Student: The target is an N-acetyltransferase from Corynebacterium: MEQTSSPGTNAAQGDSRLEVSRTESSYLLDVEGQRAGFADFLDRGEVRDFNHTVVFPEFRGRGLSAPLIEGALQDTRRAGLKVRPTCSAVARFIEGNPEYQDLVVQEG

The starting antibody Fv is: VH: QVQLQESGPGLVKPSETLSLTCAVSGHSISGEYWWGWIRQPPGRGLEWIGSIYSSGYTSTNPSLKSRATISVDTSKNQFSLKLNSVTAADTAVYYCARSVSDDGEYDYWGQGTLVTVSS VL: DIQLTQSPSFLSASVGDRVTIICRASQGDNYKVAWYQQKPGKAPKLLIYANNKLQSGVPSRFSGSGSGTEFTLTISSLQPEDFATYYCQQEQLSYSTFGQGTKVEIK

Structure prediction before any mutation:
Amino acid sequence: MEQTSSPGTNAAQGDSRLEVSRTESSYLLDVEGQRAGFADFLDRGEVRDFNHTVVFPEFRGRGLSAPLIEGALQDTRRAGLKVRPTCSAVARFIEGNPEYQDLVVQEG
Amino acid sequence: QVQLQESGPGLVKPSETLSLTCAVSGHSISGEYWWGWIRQPPGRGLEWIGSIYSSGYTSTNPSLKSRATISVDTSKNQFSLKLNSVTAADTAVYYCARSVSDDGEYDYWGQGTLVTVSS
Amino acid sequence: DIQLTQSPSFLSASVGDRVTIICRASQGDNYKVAWYQQKPGKAPKLLIYANNKLQSGVPSRFSGSGSGTEFTLTISSLQPEDFATYYCQQEQLSYSTFGQGTKVEIK
């Protein structure tokens, strides 16, 4: 059963409209109504493990993973969960955006 | 620490195939990364050859697409370049590199290996 | 067909100078630029990605700016270890292109 909710992020990357939404296991990025990528996750207790992030090849070079990941992290904070950045794209985003470091679960 | 190391013959004869392998250590090649080949003729600038995603999807410089093949071997944690029908113009230092996801920037590079095309 | 043109191709500057290198794309819309430093005999090193994001471990005297078709790398106070060749790079639709390079020499 798929449930989509909007995390409330419409990031401007020079395009008219970017939208981030959530299913039970993924955040989805749409650009002008076209699916451009996703960030998969698995929840384990109070931790959301981001383990797979894809921006489709035809959307590469535009920095679109940033609004996808930021929307996902903001929604995760609103849900009261911590983050495990298993996927390198999420880890690198947090490294470059330290305001999200407080979400990162403290374990190896 | 992620490390990339190119290997292959340093001398290739004209009209033959240039074949290079990049060994990846400290990280699995099957993650969400693009693996690229970039070359630099002596005294000249950088030229992107192409890249491959761990699933096998490739992109290749249009000027080299008819001659270049990039492949990945996840079981050996390696990816490779073959460039057919080489000429002296293909003499260059060849680098392998890693790109994190969708922006195309390369954050880890091998040391580079010089390939000379000469009779 | 995307081409990146850097200016200048060559410059000579003194330690402490502010250095600006420009990268112009022949076309573009919302595509990101990366900047690299290359010293003789070494592989390129990523300095800046996504126009203006500083790569981990890169000194803060390096900064990037720009959008659209014009992008700038700035070194706010040139140091002796900064003489090198600098390259911009952009990927559009899975095809990547490097600028021709800018060689920075110390006077």
């Amino acid at each position: 059963m798929e449930q989509t909710s909007s995390p409330g992020t419409n990031a401007a990357q020079g395009d008219s409209r970017l939208e981030v939404s959530r299913t039970e296991s993924s955040y989805l990025l749409d650009v002008e109504g076209q699916r451009a990528g996703f960030a998969d996750f698995l929840d384990r207790g109070e931790v959301r493990d981001f383990n797979h992030t894809v921006v489709f090849p035809e959307f590469r070079g535009r920095g679109l993973s940033a609004p996808l990941i930021e929307g996902a992290l903001q929604d995760t904070r609103r849900a009261g969960l911590k983050v495990r950045p298993t996927c390198s794209a999420v880890a690198r985003f947090i490294e470059g955006n330290p305001e999200y470091q407080d979400l990162v679960v403290q374990e190896g | 620490q992620v490390q990339l190391q190119e290997s292959g013959p340093g001398l290739v004869k004209p009209s033959e195939t240039l074949s290079l392998t990049c060994a990846v250590s400290g990280h699995s090649i099957s993650g969400e990364y693009w693996w690229g080949w970039i070359r630099q003729p002596p005294g000249r600038g950088l030229e992107w050859i192409g890249s491959i995603y761990s699933s096998g999807y490739t992109s290749t410089n249009p000027s080299l697409k008819s001659r270049a093949t990039i492949s990945v071997d996840t079981s050996k944690n390696q990816f490779s370049l073959k460039l057919n029908s080489v000429t002296a113009a293909d003499t260059a230092v060849y680098y392998c590199a890693r790109s994190v996801s969708d922006d195309g920037e390369y954050d880890y590079w091998g040391q580079g290996t010089l390939v000379t095309v000469s009779s | 067909d995307i081409q990146l043109t850097q200016s200048p191709s060559f410059l000579s500057a003194s330690v402490g100078d502010r250095v600006t290198i420009i990268c112009r794309a022949s076309q573009g819309d919302n595509y990101k630029v990366a900047w690299y430093q290359q010293k003789p005999g070494k592989a390129p090193k990523l300095l800046i990605y996504a126009n203006n994001k500083l790569q981990s471990g890169v000194p803060s005297r390096f900064s990037g700016s720009g959008s659209g078709t014009e992008f700038t790398l700035t070194i706010s106070s040139l140091q002796p270890e900064d003489f090198a060749t600098y390259y911009c790079q952009q990927e559009q639709l899975s095809y990547s292109t490097f600028g021709q390079g800018t060689k920075v020499e110390i006077k």

Tutor: Every complex here is a computed model, and every binding outcome is a prediction rather than a measurement.

Student: Numbering each chain sequentially, the first trial swaps D to S at heavy chain (HC) position 102 and Y to F at light chain (LC) position 49. What happens?

Tutor: It scores below the start. HC D102 hydrogen-bonds to target S65 and the backbone at G61, L64 and S65, while LC Y49 rests against target R92. Serine may be too short to keep that network, but the variant has no reliable placement to confirm it.

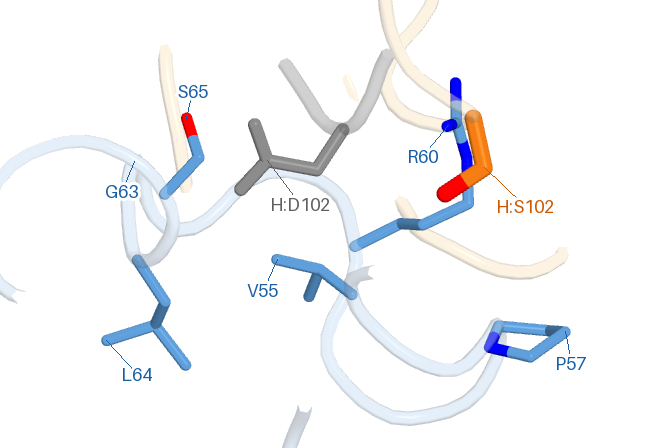
D to S at HC position 102 near target V55, L64 and S65, with the old side chain gray, the new one orange and the target blue. Here and below, any dashes link polar atoms that lie close in one sampled model; the text counts only contacts that most of the models share.

Student: What about E to S at HC position 32 with G to S at HC position 104?

Tutor: That pair scores far below the start. HC E32 touches and hydrogen-bonds to target H52, and HC G104 grazes target R60. The new contacts are uncertain, so lost reach at 32 and lost flexibility at 104 are both possible causes.

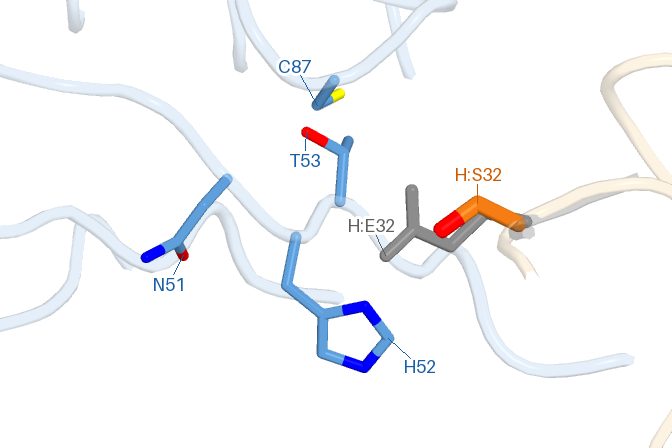
E to S at HC position 32, beside target H52, T53 and C87.

Student: And E to L at HC position 32 with V to R at HC position 100?

Tutor: Again the design scores far below the start, with no dependable fit. Leucine cannot make the side-chain hydrogen bond to target H52. HC V100 lies against target R92, so an arginine there might also be repelled.

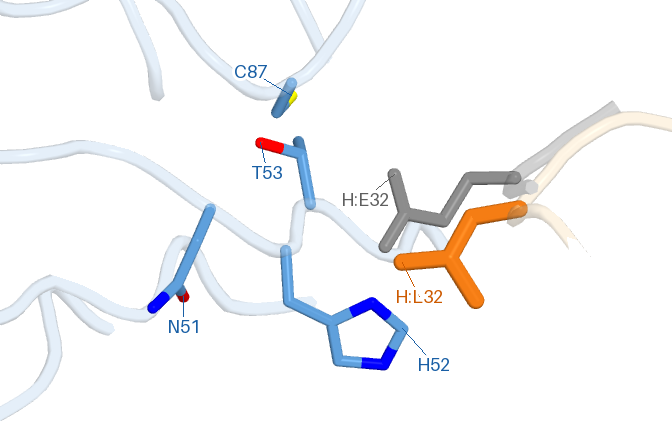
E to L at HC position 32, with target N51, H52 and T53.

Student: How do S to E at HC position 101 and L to M at LC position 93 fare?

Tutor: They score below the start. HC S101 bonds through its backbone to target R60, and LC L93 only brushes target P57, E58 and R60. Those contacts don't explain the drop, and the variant's placement is unclear.

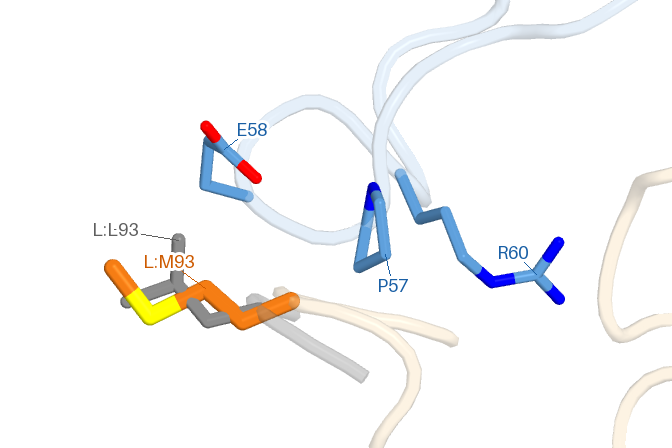
L to M at LC position 93, near target P57, E58 and R60.

Student: What comes of S to N at HC position 101 and Q to E at LC position 55?

Tutor: This scores above the start, so both swaps carry forward. HC N101 keeps the backbone bond to target R60. LC E55 turns a hydrogen bond with target R92 into a salt bridge, a plausible benefit of adding negative charge. Meanwhile HC E32 leaves target H52 for the backbone of S88 and A89, and HC W34 gains contact with target P57. Neither swap can be credited alone.

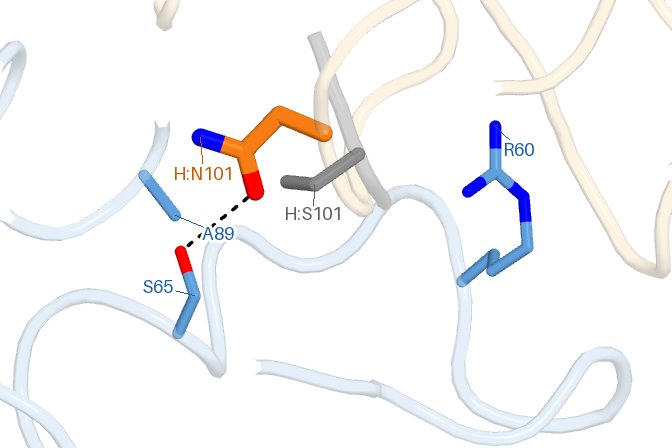
S to N at HC position 101, among target R60, S65 and A89.

Student: Next come K to Y at LC position 32 and E to N at LC position 91. The result?

Tutor: It scores far below the best design so far. LC K32 lies along target R62 and G63 and shares a backbone bond with G61, while LC E91 forms a salt bridge with target R60. Tyrosine may crowd that loop, or asparagine may fall short of it, but the complex is unresolved.

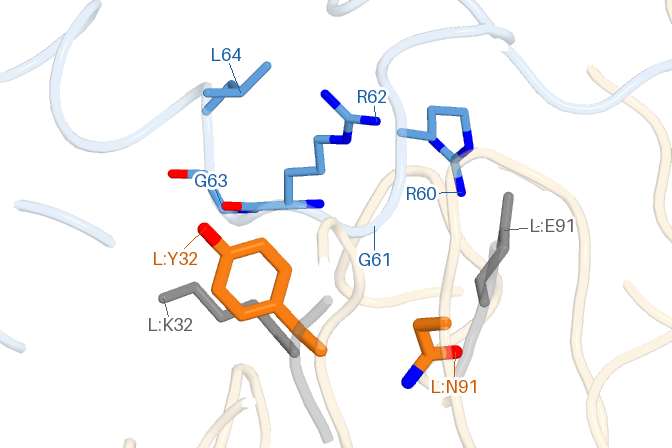
K to Y at LC position 32 and E to N at LC position 91, along target R60 to L64.

Student: Suppose the swaps are D to F at HC position 102 and Y to E at LC position 31?

Tutor: Then it scores far below the best design so far, without a trustworthy placement. Phenylalanine has no side-chain oxygen to bond with target S65, and glutamate removes the ring that LC Y31 lays against target G61 and R62. Either loss could matter.

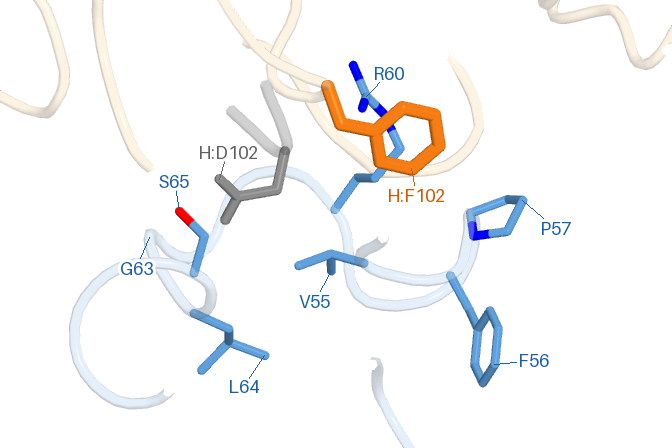
D to F at HC position 102, near target V55, G63 and S65.

Student: What of D to L at HC position 102 with L to N at LC position 93?

Tutor: This also scores far below the best design so far. Leucine is about aspartate's size but cannot copy its hydrogen bond to target S65, suggesting that polarity matters here. LC L93 only skims target E58 and R60, though with the new contacts unknown, its swap may contribute.

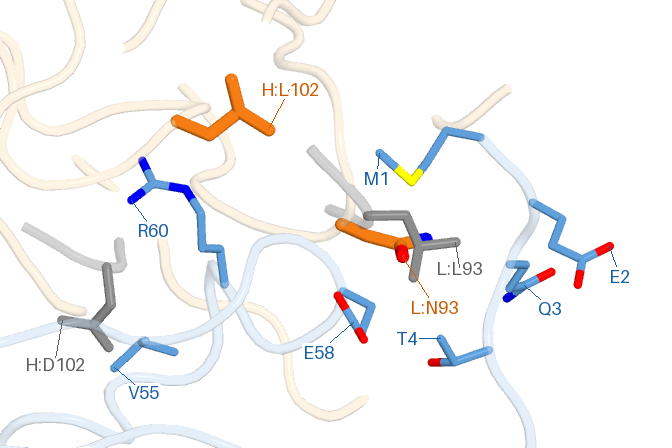
D to L at HC position 102 and L to N at LC position 93, with target V55, E58 and R60.

Student: How about E to Q at LC position 91 and L to E at LC position 93?

Tutor: Together they score far above the best design so far, and both are kept. LC Q91 gives up the salt bridge to target R60 but sits against R60 and G61. Where leucine made little contact, LC E93 touches target E58, bonds backbone to backbone with R60 and forms a salt bridge with R62.

LC D29 also pairs with target R62, although HC D107 loses its salt bridge to target R92 and LC S94 its bond to target P57. Moving the acid along this binder loop seems to match the target's charges better.

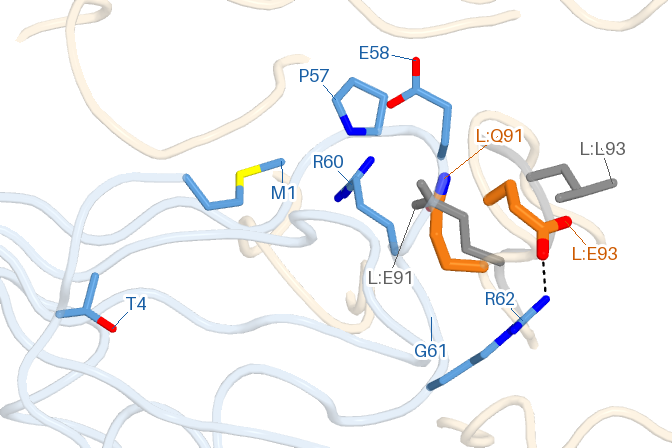
E to Q at LC position 91 and L to E at LC position 93, facing target E58, R60, G61 and R62.

Student: And Y to S at HC position 53 with D to S at HC position 103?

Tutor: The pair scores far below the best design so far and cannot be placed with confidence. HC Y53 lightly touches target H52 and V54, and HC D103 bonds to the backbone of target G63. The shorter serines may reach neither site.

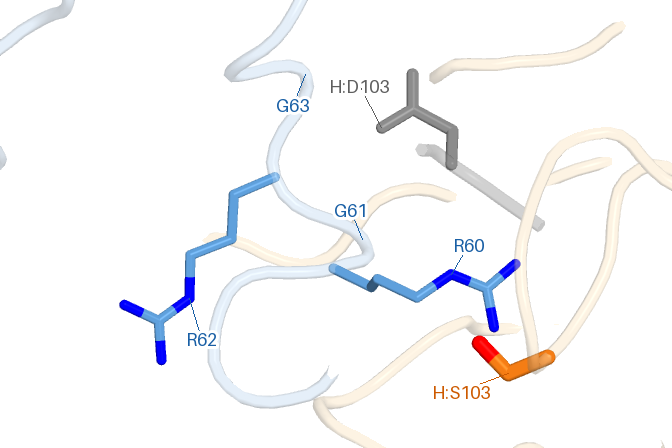
D to S at HC position 103, beside target R60 to G63.

Student: What do Y to Q at LC position 31 and E to H at LC position 93 do?

Tutor: They score far below the best design so far. The resulting geometry is uncertain, but target R62 stands to lose both the ring of LC Y31 and the negative charge of LC E93, each a natural partner for arginine.

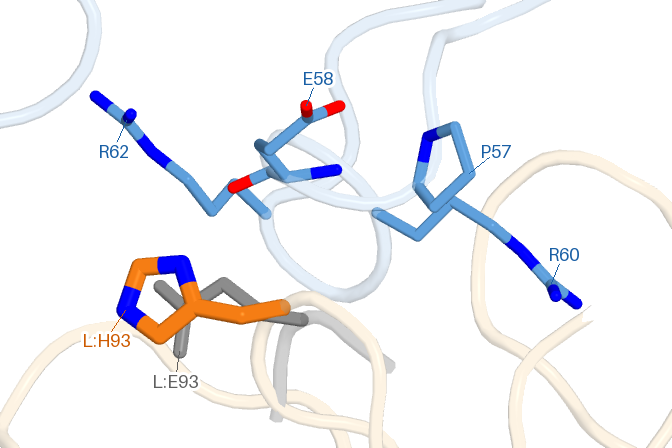
E to H at LC position 93, near target E58, R60 and R62.

Student: Take E to V at HC position 32 and K to R at LC position 53. How does that compare?

Tutor: Its score falls far below the best design so far, with no settled fit. By now HC E32 touches target C87 and bonds to S88 and the backbone of T53, S88 and A89. Valine's side chain cannot hydrogen-bond. LC K53 merely grazes target G96 and N97, making the HC swap the likelier cause.

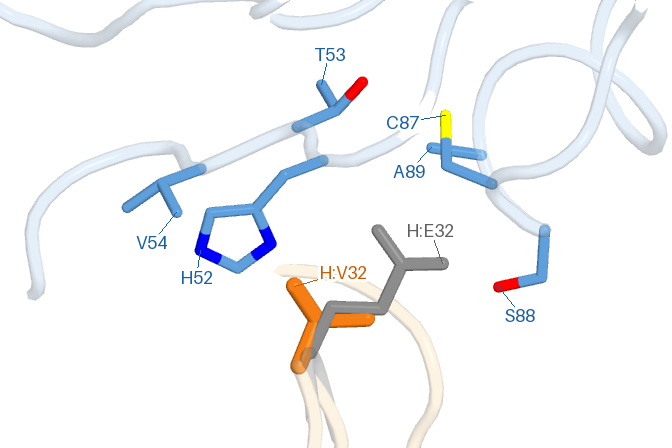
E to V at HC position 32, among target T53, C87, S88 and A89.

Student: What about Y to F at HC position 57 and S to A at HC position 99?

Tutor: That scores far below the best design so far, although each swap removes only a hydroxyl. HC Y57 leans on target P57, as phenylalanine might too. HC S99 hydrogen-bonds to target R60, so that may be the costlier loss, but no reliable complex shows it.

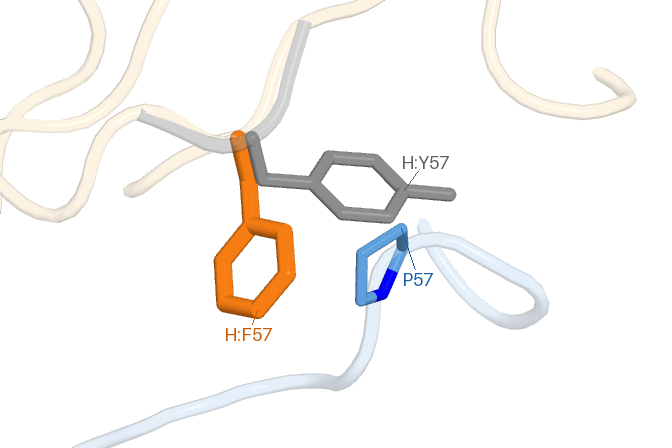
Y to F at HC position 57, beside target P57.

Student: And W to Y at HC position 34 with E to R at LC position 93?

Tutor: The variant scores far below the best design so far. HC W34 covers target P57 and R60, whereas the smaller tyrosine just brushes R60. LC R93 keeps the contact with target E58 and the backbone bond to R60, but loses the salt bridge to R62. HC E32 also shifts toward target H52, and HC Y33 loses its bond to target S88. Reduced packing and reversed charge probably both count.

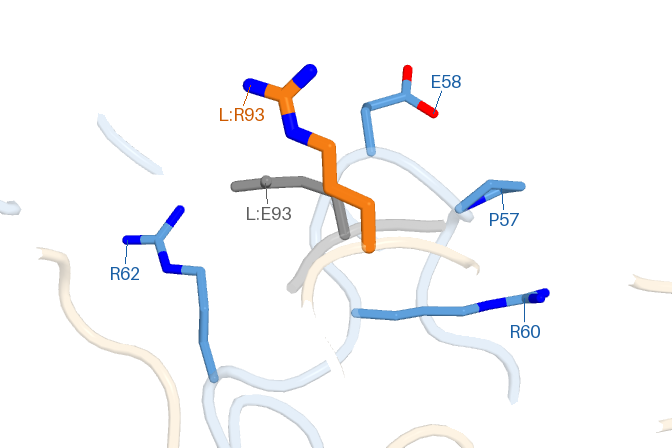
E to R at LC position 93, with target E58, R60 and R62.

Student: How do Y to K at HC position 53 and S to T at LC position 94 turn out?

Tutor: They score far below the best design so far, leaving the placement in doubt. HC Y53 hardly meets target H52 and V54, and LC S94 only skims target P57. Such light contacts don't account for the fall.

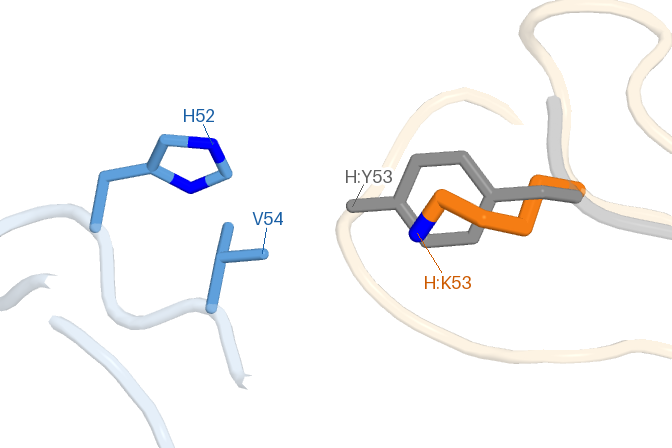
Y to K at HC position 53, near target H52 and V54.

Student: What follows from G to D at HC position 104 and D to M at LC position 29?

Tutor: A score far below the best design so far, and no clear binding geometry. Methionine cannot keep the salt bridge from LC D29 to target R62. An acid at HC position 104 might suit nearby target R60, but perhaps the loop needs glycine's small size.

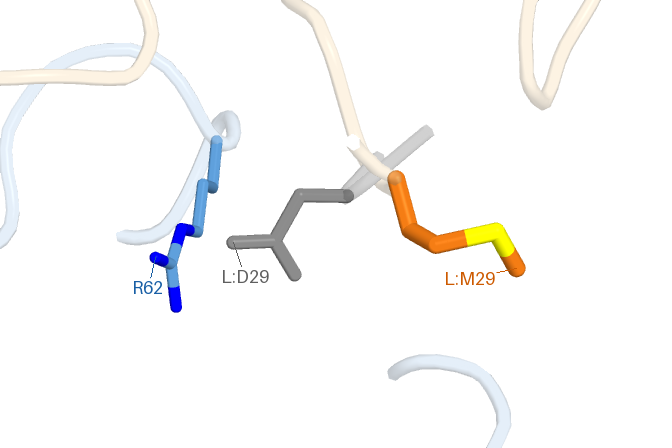
D to M at LC position 29, beside target R62.

Student: And Y to K at HC position 33 with D to E at HC position 102?

Tutor: This scores far below the best design so far. HC Y33 touches and bonds to target S88, while HC D102 bonds to target R60, G61, L64 and S65. Glutamate keeps the charge, but its extra carbon may spoil the spacing. With no dependable structure, the lysine could equally be responsible.

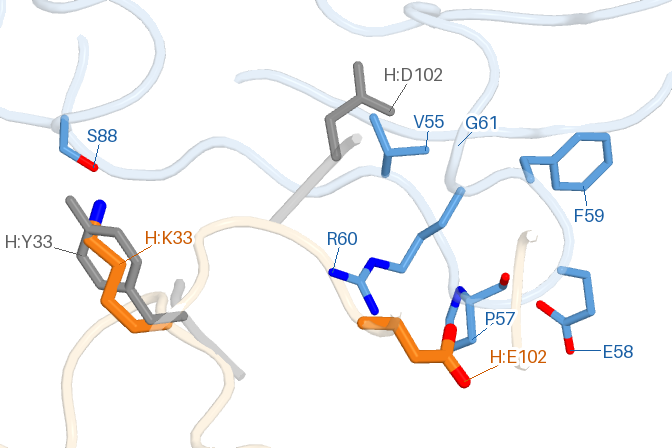
Y to K at HC position 33 and D to E at HC position 102, with target V55, R60, G61 and S88.

Student: What happens with V to H at HC position 100 and N to W at HC position 101?

Tutor: The design scores above the best design so far, and both swaps stay. HC V100 only brushes target R60 and R92, whereas HC H100 makes a backbone bond to target R60. HC W101 keeps its own backbone bond there, trades a bond to target T53 for one to S65, and lies against S88, A89 and R92. Its large ring plausibly fills space beside that helix, though the swaps aren't tested separately.

HC E32 and HC Y53 gain bonds to target H52. HC E32 and HC Y33 lose bonds to the side chain of target S88, and LC D29 loses its salt bridge to target R62.

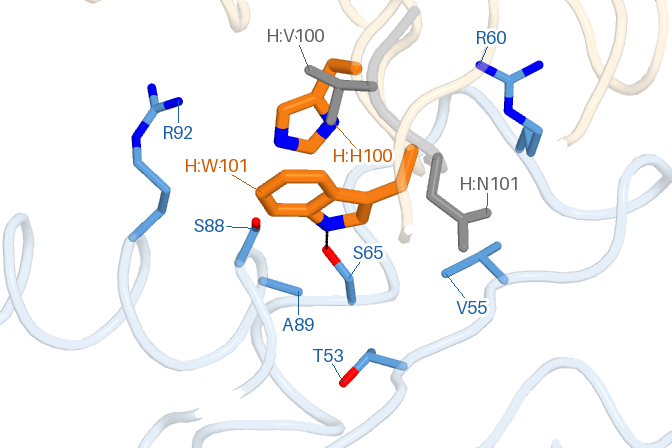
V to H at HC position 100 and N to W at HC position 101, among target R60, S65, S88, A89 and R92.

Student: Which design is best overall?

Tutor: That one, which scores far above the start with a confidently predicted interface. It carries HC H100, HC W101, LC E55, LC Q91 and LC E93: VH: QVQLQESGPGLVKPSETLSLTCAVSGHSISGEYWWGWIRQPPGRGLEWIGSIYSSGYTSTNPSLKSRATISVDTSKNQFSLKLNSVTAADTAVYYCARSHWDDGEYDYWGQGTLVTVSS VL: DIQLTQSPSFLSASVGDRVTIICRASQGDNYKVAWYQQKPGKAPKLLIYANNKLESGVPSRFSGSGSGTEFTLTISSLQPEDFATYYCQQQQESYSTFGQGTKVEIK

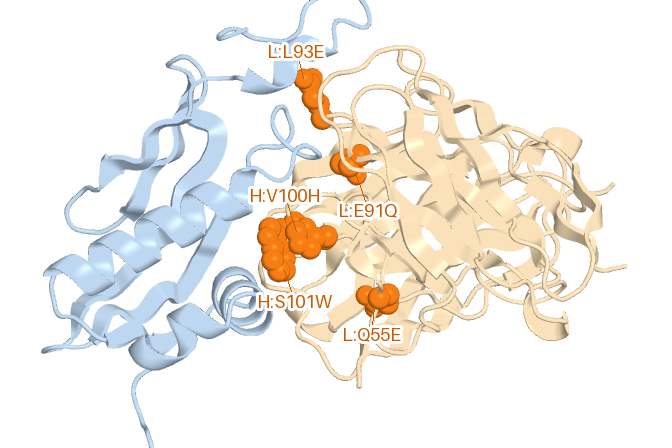
The whole final complex, with the target pale blue, the binder pale orange and side chains that differ from the start as orange spheres.

Student: So what does this target want from a binder?

Tutor: The predictions favor a close grip on target P57 through S65. That means short acids at HC positions 102 and 103 for backbone hydrogen bonds, glutamate at LC position 93 for target R62, and aromatic packing from HC W34 and LC Y31. HC S99 and LC Q91 give target R60 neutral polar partners. Beyond that stretch, they favor glutamate at HC position 32 near target H52 and T53, and tryptophan at HC position 101 against the helix bearing target R92.

They disfavor replacing HC D102 or HC E32, stripping rings from beside the target loop, enlarging HC G104, or putting a positive charge at LC position 93. Since the swaps all come in pairs, each single-position preference remains an inference.